Reading a nanobody interface on a Vulcanisaeta DUF1292 protein

The surface this nanobody covers belongs to a DUF1292 domain-containing protein from Vulcanisaeta. It includes a helical face rich in aromatic side chains and methionine, neighbouring strands, and a loop that leads into an acidic helical stretch. All structures and binding verdicts here come from computation, not from measurement.

Target sequence: MRIINYDKLMNFIRSNPQYEFRETEGTVELLFHAPSEEEAAGTEDVNDEAGPMIIVLFTKRGDELVPREAWIERGGSRQRMSVDELDTWLEFVDMYT

Starting nanobody: ELQLVESGGGLVQAGGSLTVSCAASGRTSSIAFMAWSRQAPGKERELVAGILDGGITAYADTVKGRFTISRDNAKNTLYLQMNSLKPEDTAMYYCAATLGLEGFFRPSAYYWGQGTQVTVSG

Residues are numbered sequentially along each chain, not by an antibody scheme. Each candidate is made from, and compared with, the template, meaning the best design so far.

1. Problem: Is F104->L predicted to be an upgrade over the template for binding? Solution: No, it is a predicted downgrade. In the binder's CDR3, F104 rests against the target's helical residues T88, W89 and F92. With leucine there, the complex has no reliable modelled pose. Leucine is hydrophobic too, but smaller and without a ring, so this template may depend on the broader contact that phenylalanine offers.

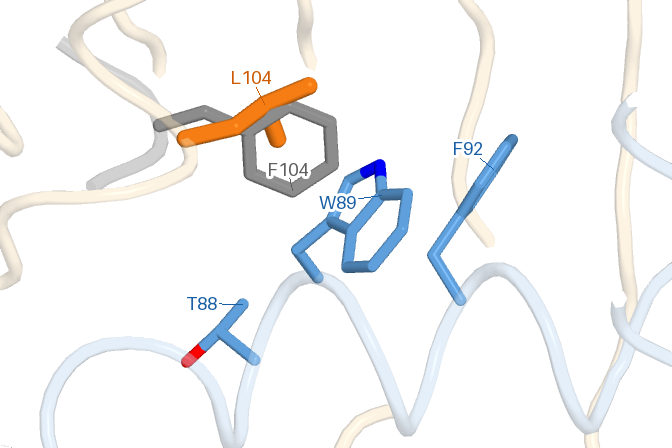
F104->L beside target T88, W89 and F92, with the old side chain in gray, the new one in orange and the target's residues in blue. Only one of the repeated predictions is pictured each time, with dashes for its possible hydrogen bonds; some don't hold up in repeat predictions, and the text doesn't count them.

2. Problem: Would E102->D be considered an affinity-maturing mutation in the prediction? Solution: No, it erodes predicted affinity. CDR3 residue E102 touches target P52, forms a salt bridge with target R74 and makes a backbone-to-backbone hydrogen bond with target P35. The shorter aspartate keeps the P52 and R74 contacts but loses the hydrogen bond. Binder L101, F105 and P107 gain packing, while binder S30 lets go of target E37 and binder F104 of target T88. Preserving the charge is apparently not enough.

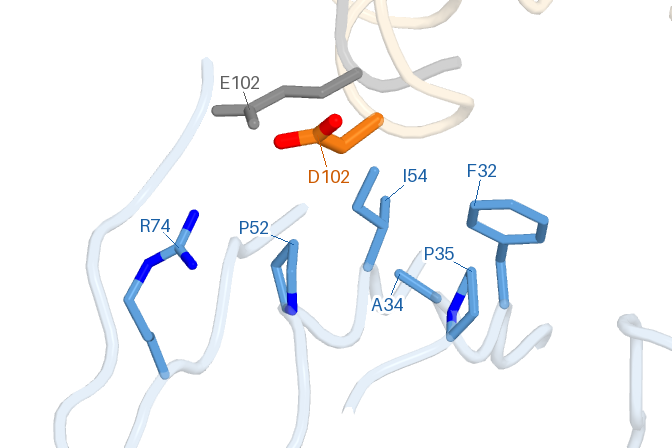
E102->D among target F32, A34, P35, P52, I54 and R74.

3. Problem: Does G50->I + L99->R make the modelled binder stickier to the target? Solution: No, it is predicted to be far less sticky. In the template, G50 of CDR2 only grazes target F92 and M95, and L99 of CDR3 lies against target E37. Arginine might seem a natural partner for that glutamate, yet the candidate cannot be placed with confidence. Isoleucine may crowd a spot where glycine fits, but either mutation could be responsible.

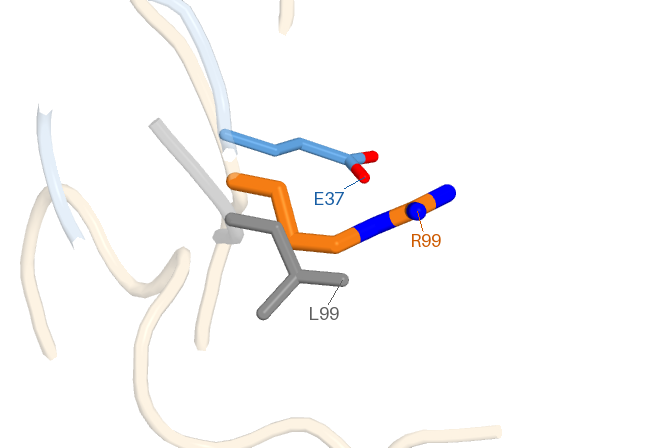
L99->R near target E37, with the candidate laid onto the template's pose.

4. Problem: Is A32->L + I56->N an upgrade in computed binding? Solution: No, it is a large predicted downgrade. A32 in the binder's CDR1 just brushes target A40, while I56 in CDR2 leans on target Y96. No dependable pose emerges for the pair. Added bulk at position 32 or a polar amide against the tyrosine ring could each be costly, and their effects cannot be separated here.

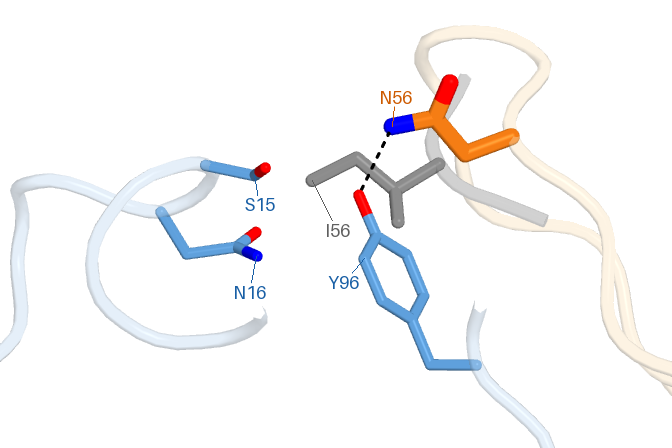
I56->N with target S15, N16 and Y96.

5. Problem: Would A58->Y + F105->L be expected to mature affinity? Solution: No, predicted affinity erodes sharply. The small CDR2 residue A58 nestles against target F92, M95 and Y96, and CDR3 residue F105 meets target F32, L86 and W89. The candidate's position on the target is uncertain. It plausibly overfills one hydrophobic site while underfilling another, though this pair alone cannot apportion the loss.

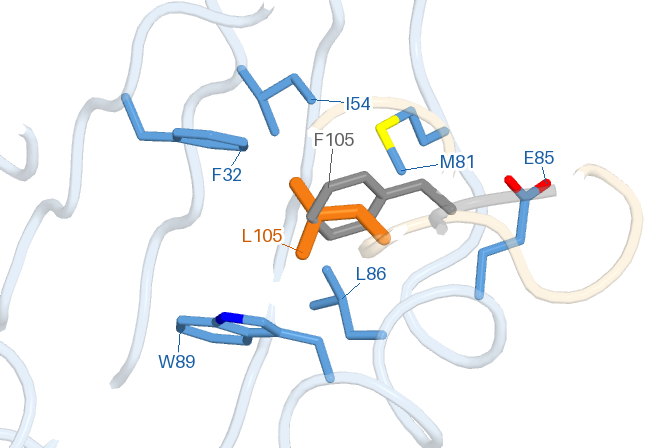
F105->L, one mutation of the pair, with target F32, I54, M81, E85, L86 and W89.

6. Problem: Does F105->L alone make the binder stickier in the prediction? Solution: No, it is computed to be less sticky. Replacing the ring that sits against target F32, L86 and W89 is enough to leave the pose in doubt, suggesting that this site prefers a large aromatic side chain. The drop is milder than in candidate 5, so A58->Y probably does additional harm there.

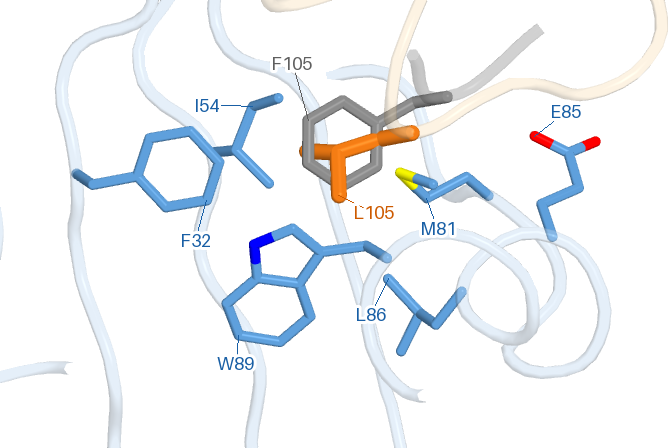
F105->L surrounded by target F32, I54, M81, E85, L86 and W89.

7. Problem: Is E102->Q an upgrade over the template for predicted binding? Solution: No, it is a computed downgrade. Glutamine has nearly the shape of glutamate but lacks the charge for a salt bridge with target R74, and the candidate yields no trustworthy pose. A polar side chain of this size may need that charge to hold its place.

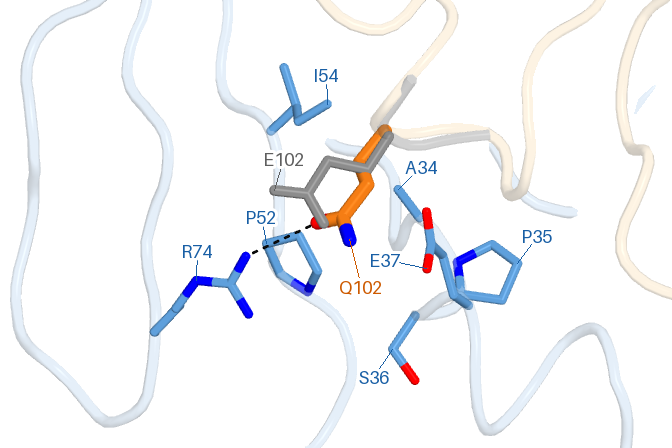
E102->Q with target A34, P35, S36, E37, P52, I54 and R74.

8. Problem: Would E102->W count as affinity-maturing in the model? Solution: Yes, it matures predicted affinity by a large margin and becomes the template. Tryptophan gives up the salt bridge with target R74, keeps the backbone hydrogen bond with target P35, and spreads over target A34, P52, I54 and I72. Binder F105 also gains contact with target I54 and M81. The likely lesson is that this site is largely hydrophobic, and that covering it with a broad ring is worth more than pairing with the nearby charge.

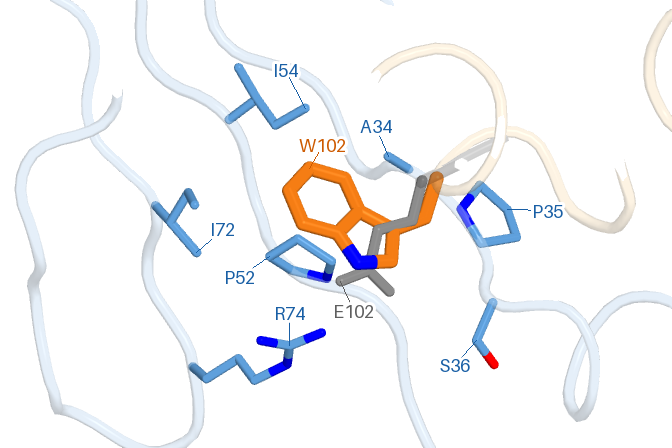
E102->W with target A34, P35, S36, P52, I54, I72 and R74.

9. Problem: Does Y59->I + L99->H make the modelled binder stickier? Solution: No, it is expected to be much less sticky. Binder Y59, in CDR2, makes only glancing contact with target M95, and binder L99 rests on target E37. The candidate has no convincing placement. Both candidates that replace L99 fare badly, which hints that leucine matters, but each carries a second mutation that could explain the loss.

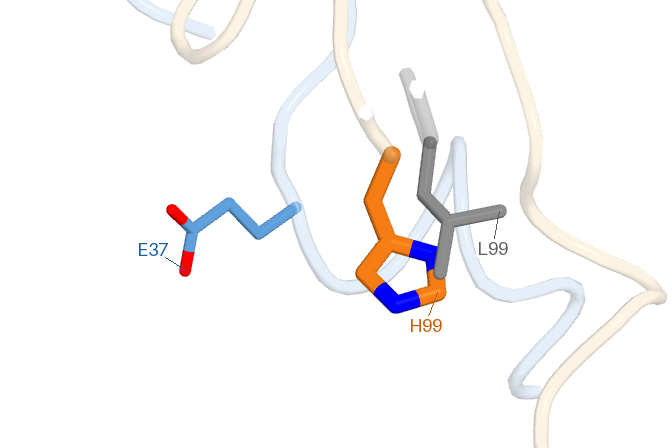
L99->H next to target E37.

10. Problem: Is W102->S an upgrade for modelled binding? Solution: No, it is a steep predicted downgrade. Serine is too small to replace the ring's packing against target A34, P52, I54 and I72, and confidence in the pose is lost. Its backbone could in principle still bond to target P35, so the result supports the idea that side-chain packing is what makes binder W102 valuable.

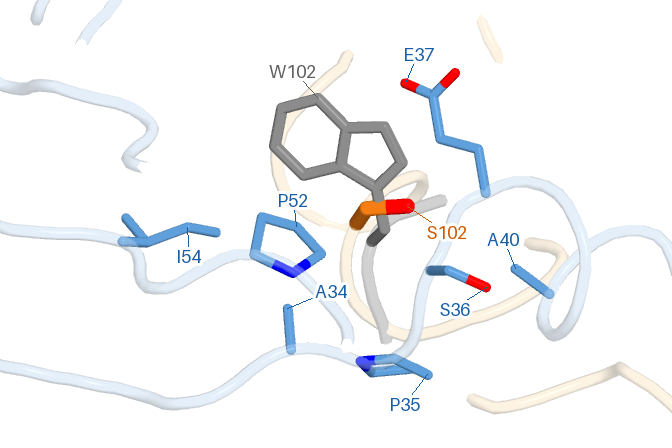
W102->S with target A34, P35, S36, E37, A40, P52 and I54.

11. Problem: Would L52->Y be predicted to mature affinity? Solution: No, it greatly erodes computed affinity. L52 in CDR2 sits against target F92, and with tyrosine the binder finds no reliable pose. An aromatic neighbour does not guarantee useful ring stacking: the longer, more rigid side chain and its hydroxyl may simply not fit where leucine does.

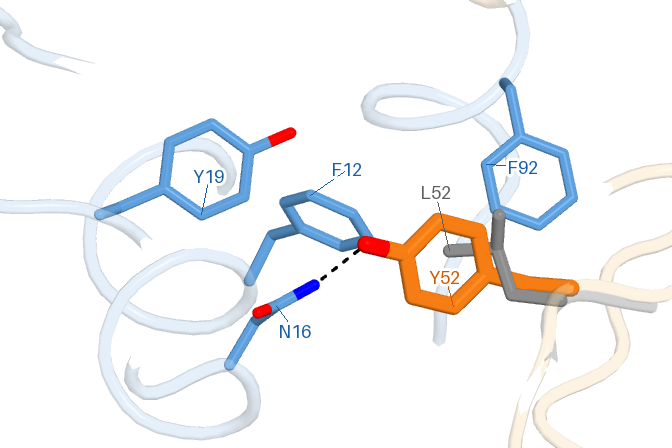
L52->Y near target F12, N16, Y19 and F92.

12. Problem: Does G55->D + Y59->M make this binder stickier in the prediction? Solution: Yes, it is predicted to be stickier, and both CDR2 mutations enter the template. Where binder Y59 hardly reaches target M95, M59 forms a backbone-to-backbone hydrogen bond with it. Binder position 55 has no lasting target contact before or after. Since the new bond involves only main-chain atoms, a small adjustment of the loop may be at work, and neither mutation can take sole credit.

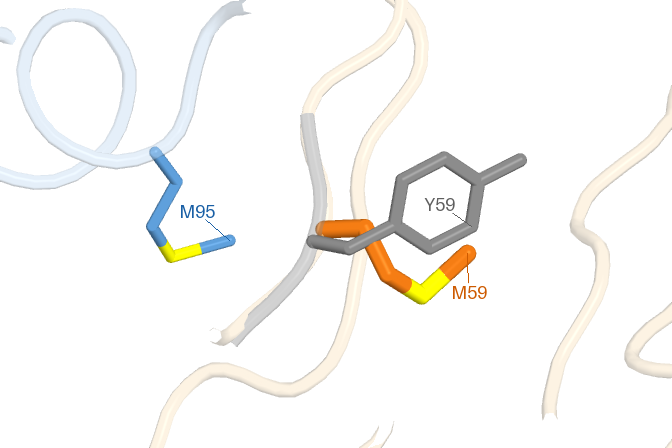
Y59->M beside target M95.

13. Problem: Is F104->L an upgrade in predicted binding over the present template? Solution: Yes, it is a computed upgrade and is carried forward. Leucine keeps contact with target T88 and W89 but no longer reaches target F92. Binder Y110 gains a hydrogen bond to target T88, while binder M59 loses its bond to target M95. The same mutation is unfavourable in candidate 1, so context matters. Perhaps the intervening mutations steady the interface enough for a smaller side chain to settle in.

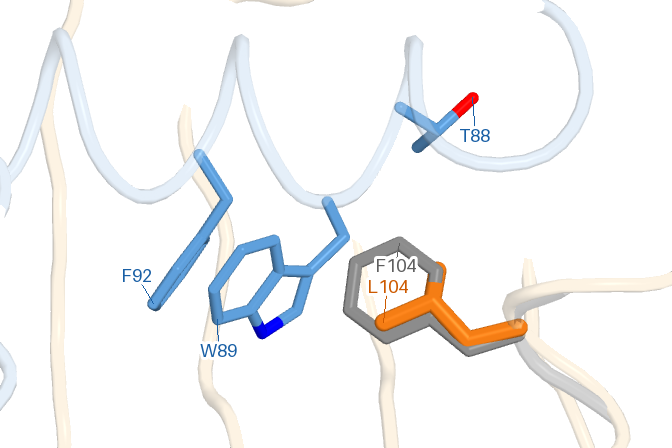
F104->L with target T88, W89 and F92.

14. Problem: Would I56->D be considered affinity-maturing in the model? Solution: No, predicted affinity falls a long way. In this template, binder I56 lies against target F92 and Y96, and aspartate leaves the pose unresolved. Putting a carboxylate against those rings probably sacrifices hydrophobic contact and strips water from a charge. That reading also fits candidate 4, which includes a polar residue here.

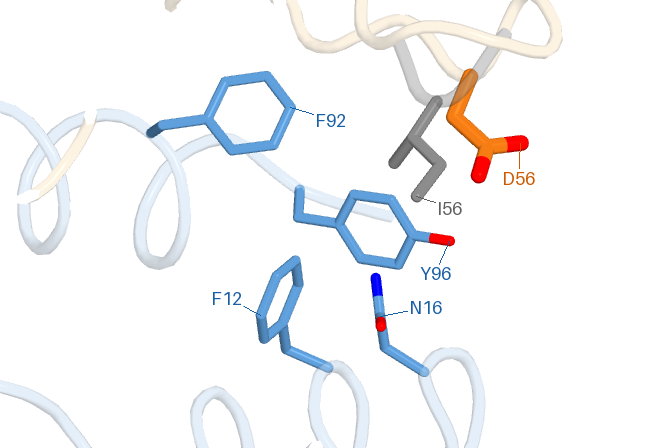
I56->D near target F12, N16, F92 and Y96.

15. Problem: Does L52->I + D53->N make the modelled binder stickier? Solution: No, it is predicted to be about equally sticky, so the template stands. In CDR2, isoleucine preserves the contact with target F92, while position 53 goes from skimming target Q18 to no persistent contact. Binder M59 regains its backbone bond with target M95, and binder A58 loses touch with target Y96. Position 52 seems to tolerate an aliphatic side chain of similar size.

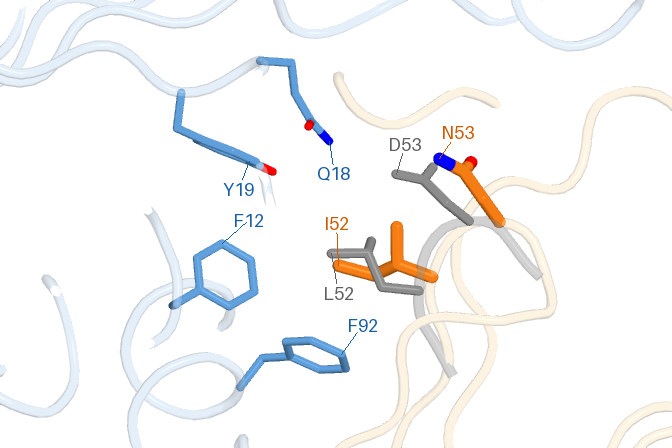
L52->I + D53->N with target F12, Q18, Y19 and F92.

16. Problem: Is R27->N an upgrade over the template for computed binding? Solution: No, it is a sideways move in the prediction and is not kept. R27 in CDR1 lies against target E37 and forms a salt bridge with it, whereas asparagine offers that glutamate a hydrogen bond. A neutral polar partner appears to serve about as well as a charged one.

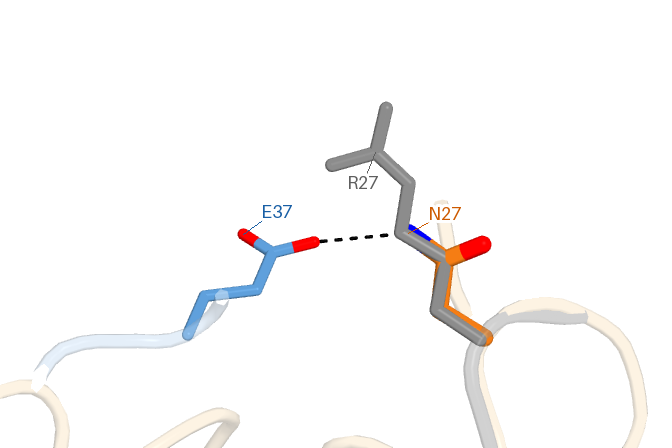
R27->N beside target E37.

The best design overall is candidate 13, which carries G55->D + Y59->M + E102->W + F104->L. It is predicted to bind far better than the starting nanobody, and its interface is modelled with confidence.

Final nanobody: ELQLVESGGGLVQAGGSLTVSCAASGRTSSIAFMAWSRQAPGKERELVAGILDGDITAMADTVKGRFTISRDNAKNTLYLQMNSLKPEDTAMYYCAATLGLWGLFRPSAYYWGQGTQVTVSG

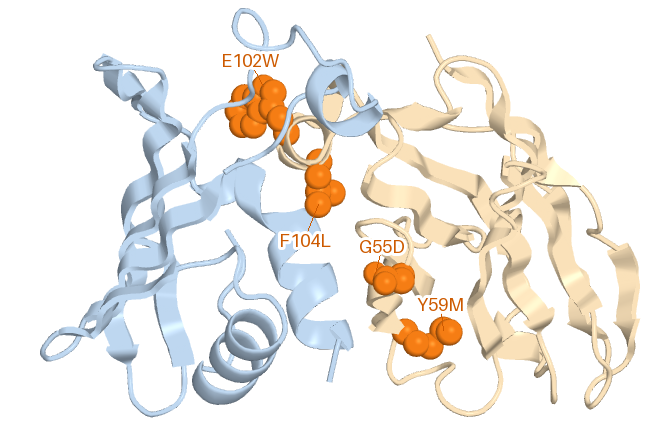
The whole final complex, with the target in pale blue, the binder in pale orange and the side chains that differ from the start as orange spheres.

Against this target, the predictions favor hydrophobic packing led by CDR3. The clearest preference is for tryptophan at binder position 102, covering target A34, P52, I54 and I72, while binder residues 101 and 102 make backbone hydrogen bonds to target P35. Phenylalanine is favored over leucine at binder position 105, against target F32, I54, M81, L86 and W89. At binder position 104, leucine suits target T88 and W89 once the other retained mutations are present, with binder Y110 hydrogen bonding to T88.

Along the target's helical face, around F92, M95 and Y96, the favored design keeps nonpolar binder residues: F33, L47, a medium aliphatic side chain at 52, isoleucine at 56 and a small alanine at 58. Target E37 is met by binder S30, L99 and either arginine or asparagine at 27. The predictions argue against aspartate, glutamine or serine at binder position 102, tyrosine at 52, aspartate at 56 and probably tyrosine at 58. Enlarging binder positions 32 or 50, or replacing L99, also calls for caution, although that evidence comes only from paired mutations.